# Tuning a nanobody against a stress-induced morphogen

The target is a stress-induced morphogen from Pseudomonadota.

Target sequence: MNINQARITRFESDLRSAFQVGHLHIEDESHLHAGHAGAASGGGHFKLTIVAPEFEGMTKVARHRAIYAALNSHFPDAIHALTILAYTPSESTH

Starting nanobody, numbered sequentially rather than by an antibody scheme: QVQLVETGGGLVQPGGSLRLSCTASGFKISEANMNWVRQAPGKGLEWLSSISPGSDTKTYADSVKGRFTISRDNAKNTLYLQMNSLQPDDTAVYFCARNTGESGYGGTMYWGQGTQVTVSS

Computed backbone of the complex, before any changes:
Amino acid sequence: MNINQARITRFESDLRSAFQVGHLHIEDESHLHAGHAGAASGGGHFKLTIVAPEFEGMTKVARHRAIYAALNSHFPDAIHALTILAYTPSESTH
Amino acid sequence: QVQLVETGGGLVQPGGSLRLSCTASGFKISEANMNWVRQAPGKGLEWLSSISPGSDTKTYADSVKGRFTISRDNAKNTLYLQMNSLQPDDTAVYFCARNTGESGYGGTMYWGQGTQVTVSS
Repeated sequence: MNINQARITRFESDLRSAFQVGHLHIEDESHLHAGHAGAASGGGHFKLTIVAPEFEGMTKVARHRAIYAALNSHFPDAIHALTILAYTPSESTH
Repeated sequence: QVQLVETGGGLVQPGGSLRLSCTASGFKISEANMNWVRQAPGKGLEWLSSISPGSDTKTYADSVKGRFTISRDNAKNTLYLQMNSLQPDDTAVYFCARNTGESGYGGTMYWGQGTQVTVSS
């Protein structure tokens, strides 16, 4: 198991603890940079898709901030870049 | 590759001032939505300030309004946070962050490694 797969397992656990996830998927997009010196960052590139009812009534920025709050223990070491697609259940049915 | 490197942190007495710098590479800071965010020991991330591309619209959290000023120097590709009237509650790691698009839909947030600010007598 590579380090980013272990990180994804941790991210998923933290997100499911914070939200009643209906759908959760995390892609490791950092494979193109594996094996480089990594001295400055070492963090991965991830794409997160999440559906949760807690996002109802939240602006897009508020959804991002709630997700970062759930993942706060992974900064800065594990996450260099994160793309977030955060939906309510009603937004994801179409 | 996108990189953000924060510098300028350190130890300062209550009431003091510091200016943080964030040097960017791999993109033009003038064209980016740039942010300062901090994390106090054992606490979550707190969004402090942002500056928009083009219009230079600045926002501040209530906790720092009137004390902190965000700015940028496009020639040096560097973002700044001027912090005045620092208090012990301002002790944190301070991060520079870039947002590439719409928050929540297709945008990517890139993060620096942070710089430590400690306010203590």

All structures and effects described here are a model's predictions, and real binding may differ.

## 1. What do two aspartates do in the binder's CDR3 loop?

E102D and T108D together are expected to reduce affinity relative to the starting design. The binder's Glu102 has no lasting contact, while its Thr108 hydrogen-bonds to target Thr83. With both mutations, the model cannot place the nanobody reliably. Replacing a neutral hydroxyl with a charge may disturb that bond, though the two effects cannot be separated.

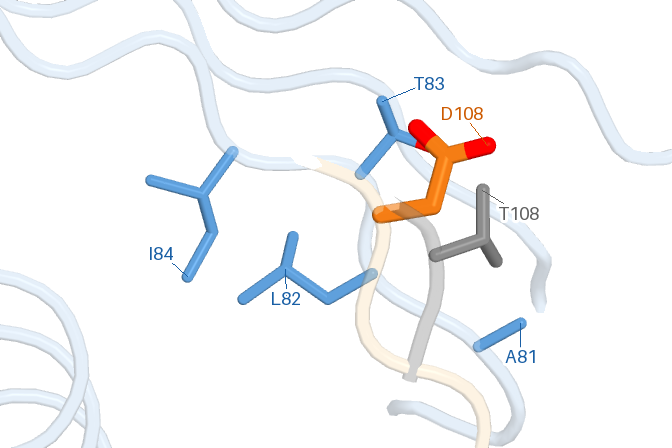
T108D beside target Ala81, Leu82, Thr83 and Ile84, with the old side chain in gray, the new one in orange and target residues in blue. Here and below, any dashes link polar atoms that lie close in one sampled model; the description keeps to bonds found in a majority of the models.

## 2. What if the loop gains one aromatic residue and loses another?

The variant with S103W and Y110N is predicted to bind more weakly. In the starting binder, Ser103 only grazes target Val61, and Tyr110 rests against target Ala81. The variant has no dependable pose, so the cause could be the bulky tryptophan, the missing tyrosine ring or both.

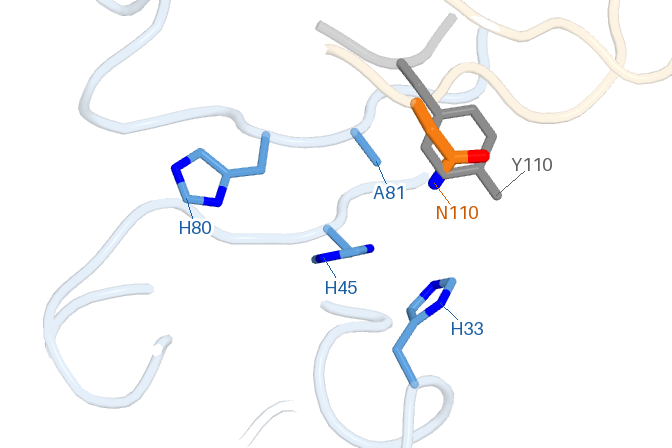
Y110N with target His33, His45, His80 and Ala81.

## 3. How does a pair of tryptophans fare?

Combining S103W with M109W is expected to reduce affinity. The binder's Met109 does two jobs: its side chain lies against target Tyr68, and its backbone hydrogen-bonds to that of target Leu82. No convincing complex emerges after the mutations. A rigid double ring may not fit where flexible methionine does, but S103W could also be responsible.

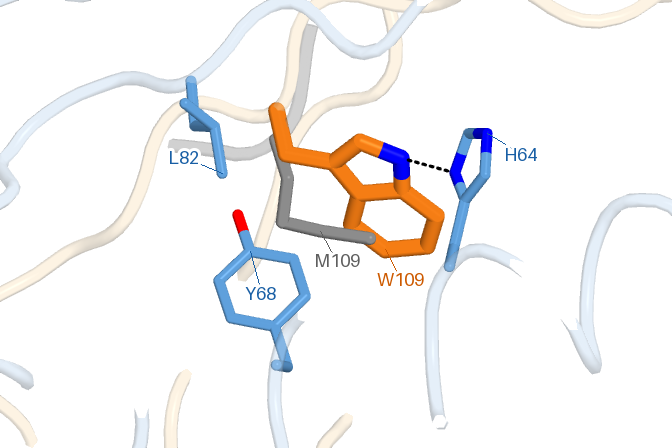
M109W with target His64, Tyr68 and Leu82.

## 4. What about glycine at 105 and leucine at 109?

With Y105G and M109L, the nanobody is predicted to bind more weakly, so the starting design remains the running best. Glycine removes the ring that binder Tyr105 lays against target Lys60, and leucine reshapes the side chain facing target Tyr68. The variant's placement is too uncertain to show which matters more.

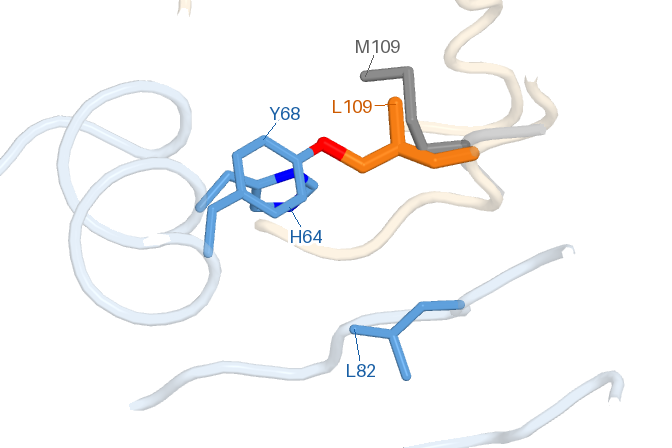
M109L with target His64, Tyr68 and Leu82.

## 5. What happens when two loop glycines get side chains?

G101D and G107T are expected to enhance affinity, and this variant becomes the running best. The binder's Gly101 has no steady partner, and its Gly107 only brushes the target strand from Leu82 to Ile84. In their place, Asp101 forms a salt bridge with target Lys60, while Thr107 sits against target Lys60 and His64, hydrogen-bonds to that histidine and pairs its backbone with target Ile84.

These anchors on a helix and a strand plausibly outweigh a lost hydrogen bond between binder Gln39 and the backbone of target Asn72. Neither mutation can yet take the credit alone.

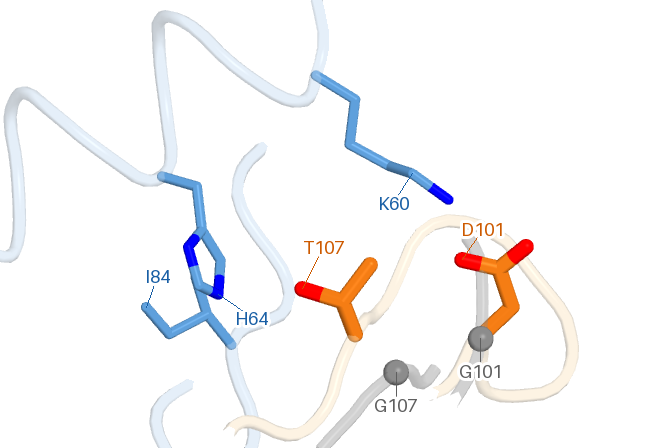
G107T and G101D with target Lys60, His64 and Ile84.

## 6. How does aspartate compare with tyrosine at 105?

The Y105D variant is predicted to bind more tightly and is carried forward. Before this mutation, binder Tyr105 has already shifted to lie against target Tyr87. Aspartate keeps that contact, adds a hydrogen bond to Tyr87 and bonds to target Lys60 through its backbone. The link from binder Gln39 to target Asn72 also returns. A small hydrogen-bond acceptor may suit this polar spot better than a large ring.

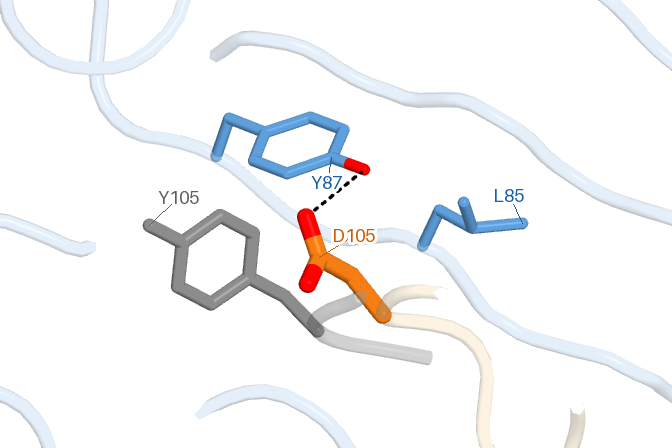
Y105D with target Leu85 and Tyr87.

## 7. What does isoleucine do at 109?

M109I is expected to leave affinity about the same, and the running best keeps methionine. Isoleucine preserves both the contact with target Tyr68 and the backbone bond to target Leu82, so it appears to do the same hydrophobic job. The salt bridge from binder Asp101 to target Lys60 disappears without an evident net cost.

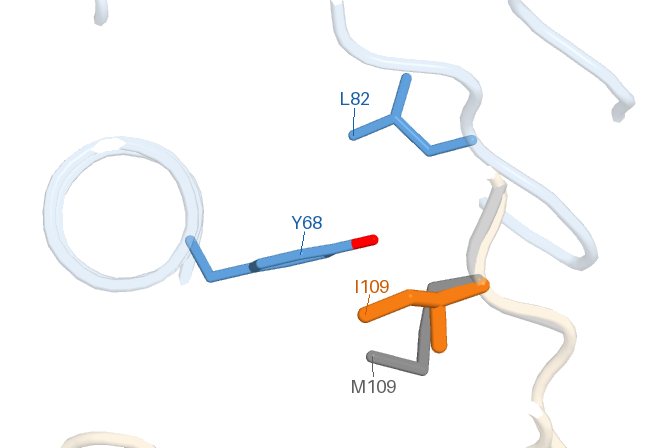
M109I with target Tyr68 and Leu82.

## 8. What if Gly106 in the binder becomes serine?

G106S is expected to reduce affinity. Glycine here skims target Lys60 and the strand from Thr83 to Leu85. Serine makes firmer contact with target Leu85, but target Lys60 loses both its salt bridge to binder Asp101 and a hydrogen bond it has by now formed with binder Thr107. The small gain in packing may not repay the disturbance to the rest of the loop.

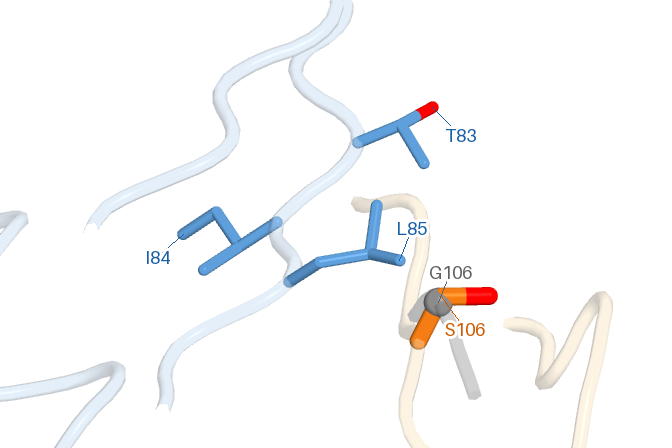
G106S with target Thr83, Ile84 and Leu85.

## 9. What happens when position 107 returns to glycine?

With T107G alone, the nanobody is predicted to bind more weakly. Binder Thr107 hydrogen-bonds to target Lys60, leans on target His64 and pairs backbones with target Ile84. Glycine retains only a light touch on the strand, and binder Asp101 loses its salt bridge too.

This reversal shows that threonine contributes in its own right. Glycine has the atoms needed for the backbone bond, so the side chain may help by holding the loop in shape.

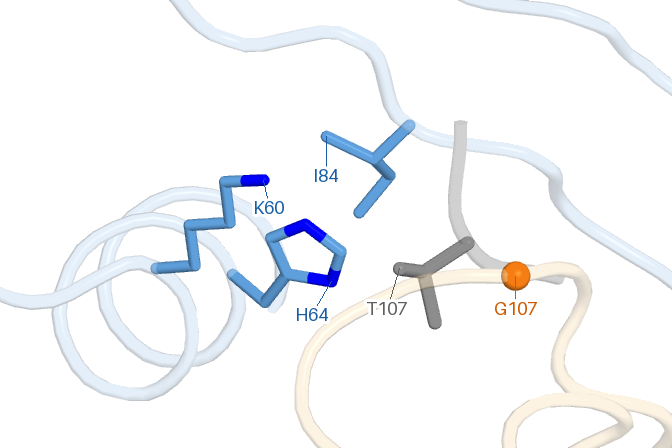
T107G with target Lys60, His64 and Ile84.

## 10. How does leucine at 109 behave on its own?

M109L is expected to reduce affinity sharply. Where methionine meets target Tyr68 and bonds to the backbone of target Leu82, leucine leaves the model without a trustworthy complex. Since isoleucine is tolerated, hydrophobicity alone seems insufficient. Leucine branches one carbon farther from the backbone and may fit differently, but the contacts do not explain so large a drop.

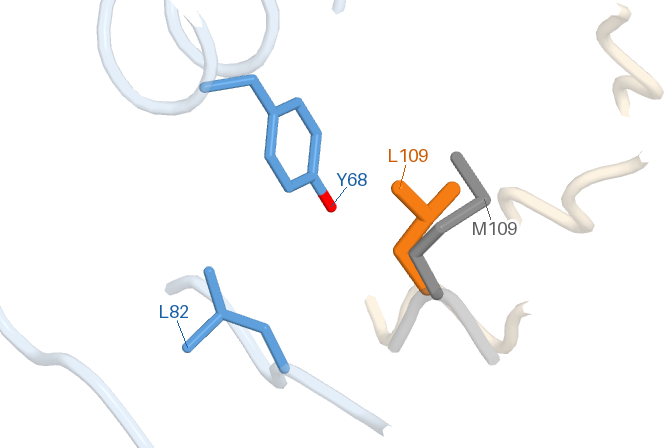
M109L with target Tyr68 and Leu82.

## 11. What do valine at 107 and alanine at 110 change?

The variant carrying T107V and Y110A is predicted to bind far more weakly. Valine resembles threonine in shape but lacks a hydroxyl to offer target Lys60, while alanine removes the ring covering target Ala81. No reliable pose remains. Both variants that replace binder Tyr110 lose ground, which suggests the ring matters, although each includes a second mutation.

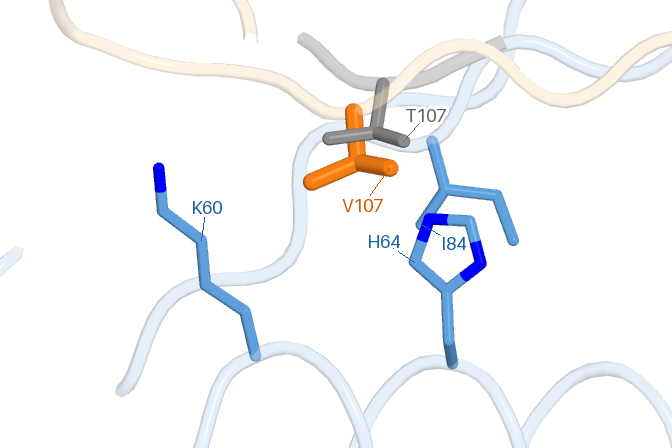
T107V with target Lys60, His64 and Ile84.

## 12. What follows from reversing the charge at 105?

D105K is expected to reduce affinity. Binder Asp105 hydrogen-bonds to target Tyr87 and, through its backbone, to target Lys60. Lysine gives up these bonds and makes only glancing contact with target Lys47, Thr83 and Leu85. Repulsion from the target's nearby lysines is a reasonable explanation.

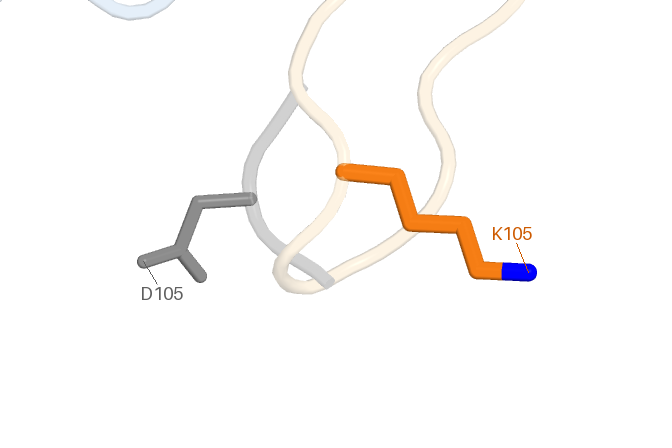
D105K, with the old binder laid onto the new pose and no target residue close enough to draw.

## 13. What does proline do at 104?

G104P yields a variant that is predicted to bind more tightly, making it the running best. The contacts do not explain why. Binder Gly104 has no stable partner at this stage, proline hardly reaches target Leu85, and target Lys60 loses its bonds to binder Asp101 and Thr107. Proline restricts backbone motion, so it may lower the cost of ordering the loop on binding.

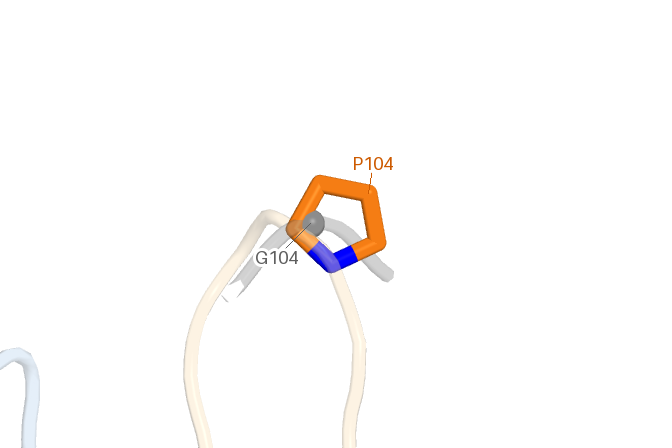
G104P, with no target residue near enough to be shown.

## 14. How does histidine compare with threonine at 107?

T107H is expected to reduce affinity. Like threonine, histidine rests on target His64 and keeps the backbone bond to target Ile84, and it even adds a hydrogen bond to His64. The contacts therefore give no clear reason for the loss. Perhaps the larger ring is awkward to accommodate between the target's helix and strand.

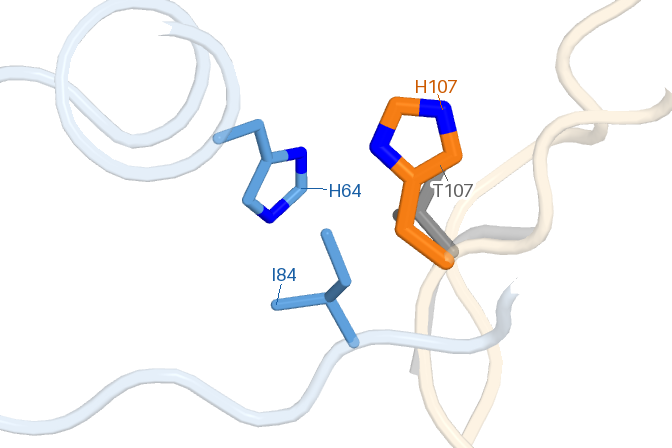
T107H with target His64 and Ile84.

## 15. What if positions 105 and 107 both become glycine?

With D105G and T107G, the nanobody is predicted to bind much more weakly. In the running best, Asp105 now only grazes target Lys47, Thr83 and Leu85, and its replacement gains a backbone hydrogen bond to target His64. Binder Gly107 still pairs with target Ile84 but loses threonine's packing against His64.

These changes seem modest for such a large effect. The mutations create three consecutive glycines, which may leave the loop too floppy.

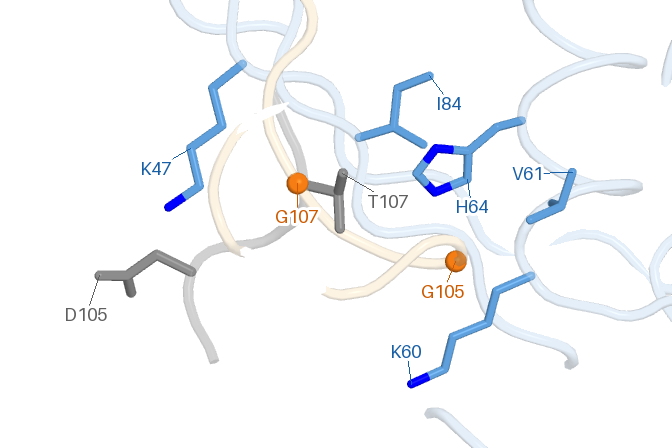
T107G and D105G with target Lys47, Lys60, Val61, His64 and Ile84.

## 16. What do glutamate at 106 and alanine at 107 do together?

G106E and T107A are expected to enhance affinity, and both are kept. Where binder Gly106 merely skims the strand, Glu106 lies across target Thr83 and Leu85 and forms a salt bridge with target Lys47. Binder Ala107 gives up contact with target His64 but holds the backbone bond to target Ile84. Meanwhile, target Lys60 regains its salt bridge with binder Asp101 and bonds to the backbones of binder Ser103 and Pro104.

Glutamate offers reach and charge that serine lacks, and alanine may leave room while restraining the backbone more than glycine. Their separate contributions are untested.

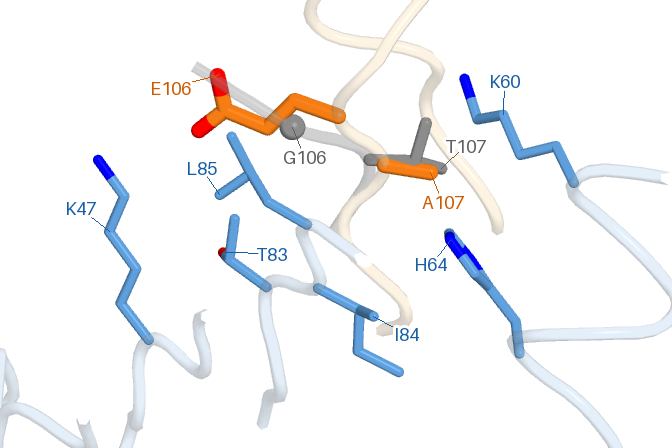
T107A and G106E with target Lys47, Lys60, His64, Thr83, Ile84 and Leu85.

## What does this target want from a binder?

The best design overall is variant 16, which is predicted to bind far more tightly than the start. It differs from that sequence by G101D, G104P, Y105D, G106E and G107A.

Final sequence: QVQLVETGGGLVQPGGSLRLSCTASGFKISEANMNWVRQAPGKGLEWLSSISPGSDTKTYADSVKGRFTISRDNAKNTLYLQMNSLQPDDTAVYFCARNTDESPDEATMYWGQGTQVTVSS

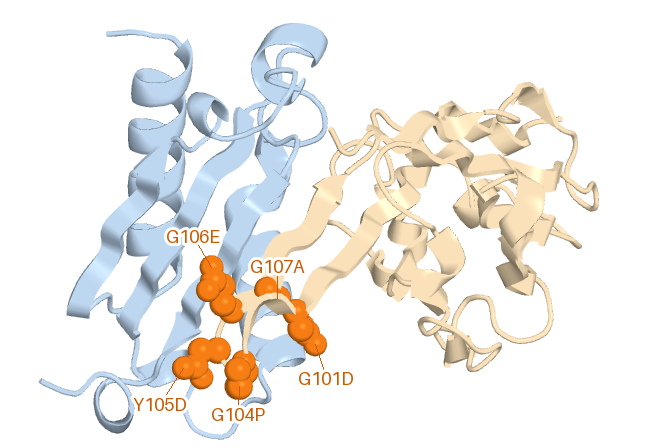
The whole final complex, with the target in pale blue, the binder in pale orange and side chains that differ from the start as orange spheres.

The predictions favor a binder that runs its backbone along the target's strand and the adjoining loop. Binder Ala107, Met109 and Trp111 pair with target Ile84, Leu82 and His80, respectively. Between them, binder Thr108 hydrogen-bonds to target Thr83, and binder Tyr110 covers target His45 and Ala81. The nanobody's framework, never mutated here, supplies much of the hydrophobic contact: its Leu45, Trp47, Phe95 and Trp111 gather around target Tyr68, Phe75 and Pro76.

Within CDR3, the predictions favor acidic side chains near the target's lysines, with binder Asp101 facing target Lys60, binder Glu106 facing target Lys47, and binder Asp105 beside target Tyr87. They also favor proline at 104, methionine or isoleucine at 109, and a small side chain at 107, either threonine or, alongside Glu106, alanine.

The binder substitutions to avoid, on these predictions, are leucine at 109 above all, along with lysine at 105, serine at 106, glycine or histidine at 107, and a run of glycines through the loop. Its Thr108 and Tyr110 are probably best retained, though that evidence comes only from paired mutations.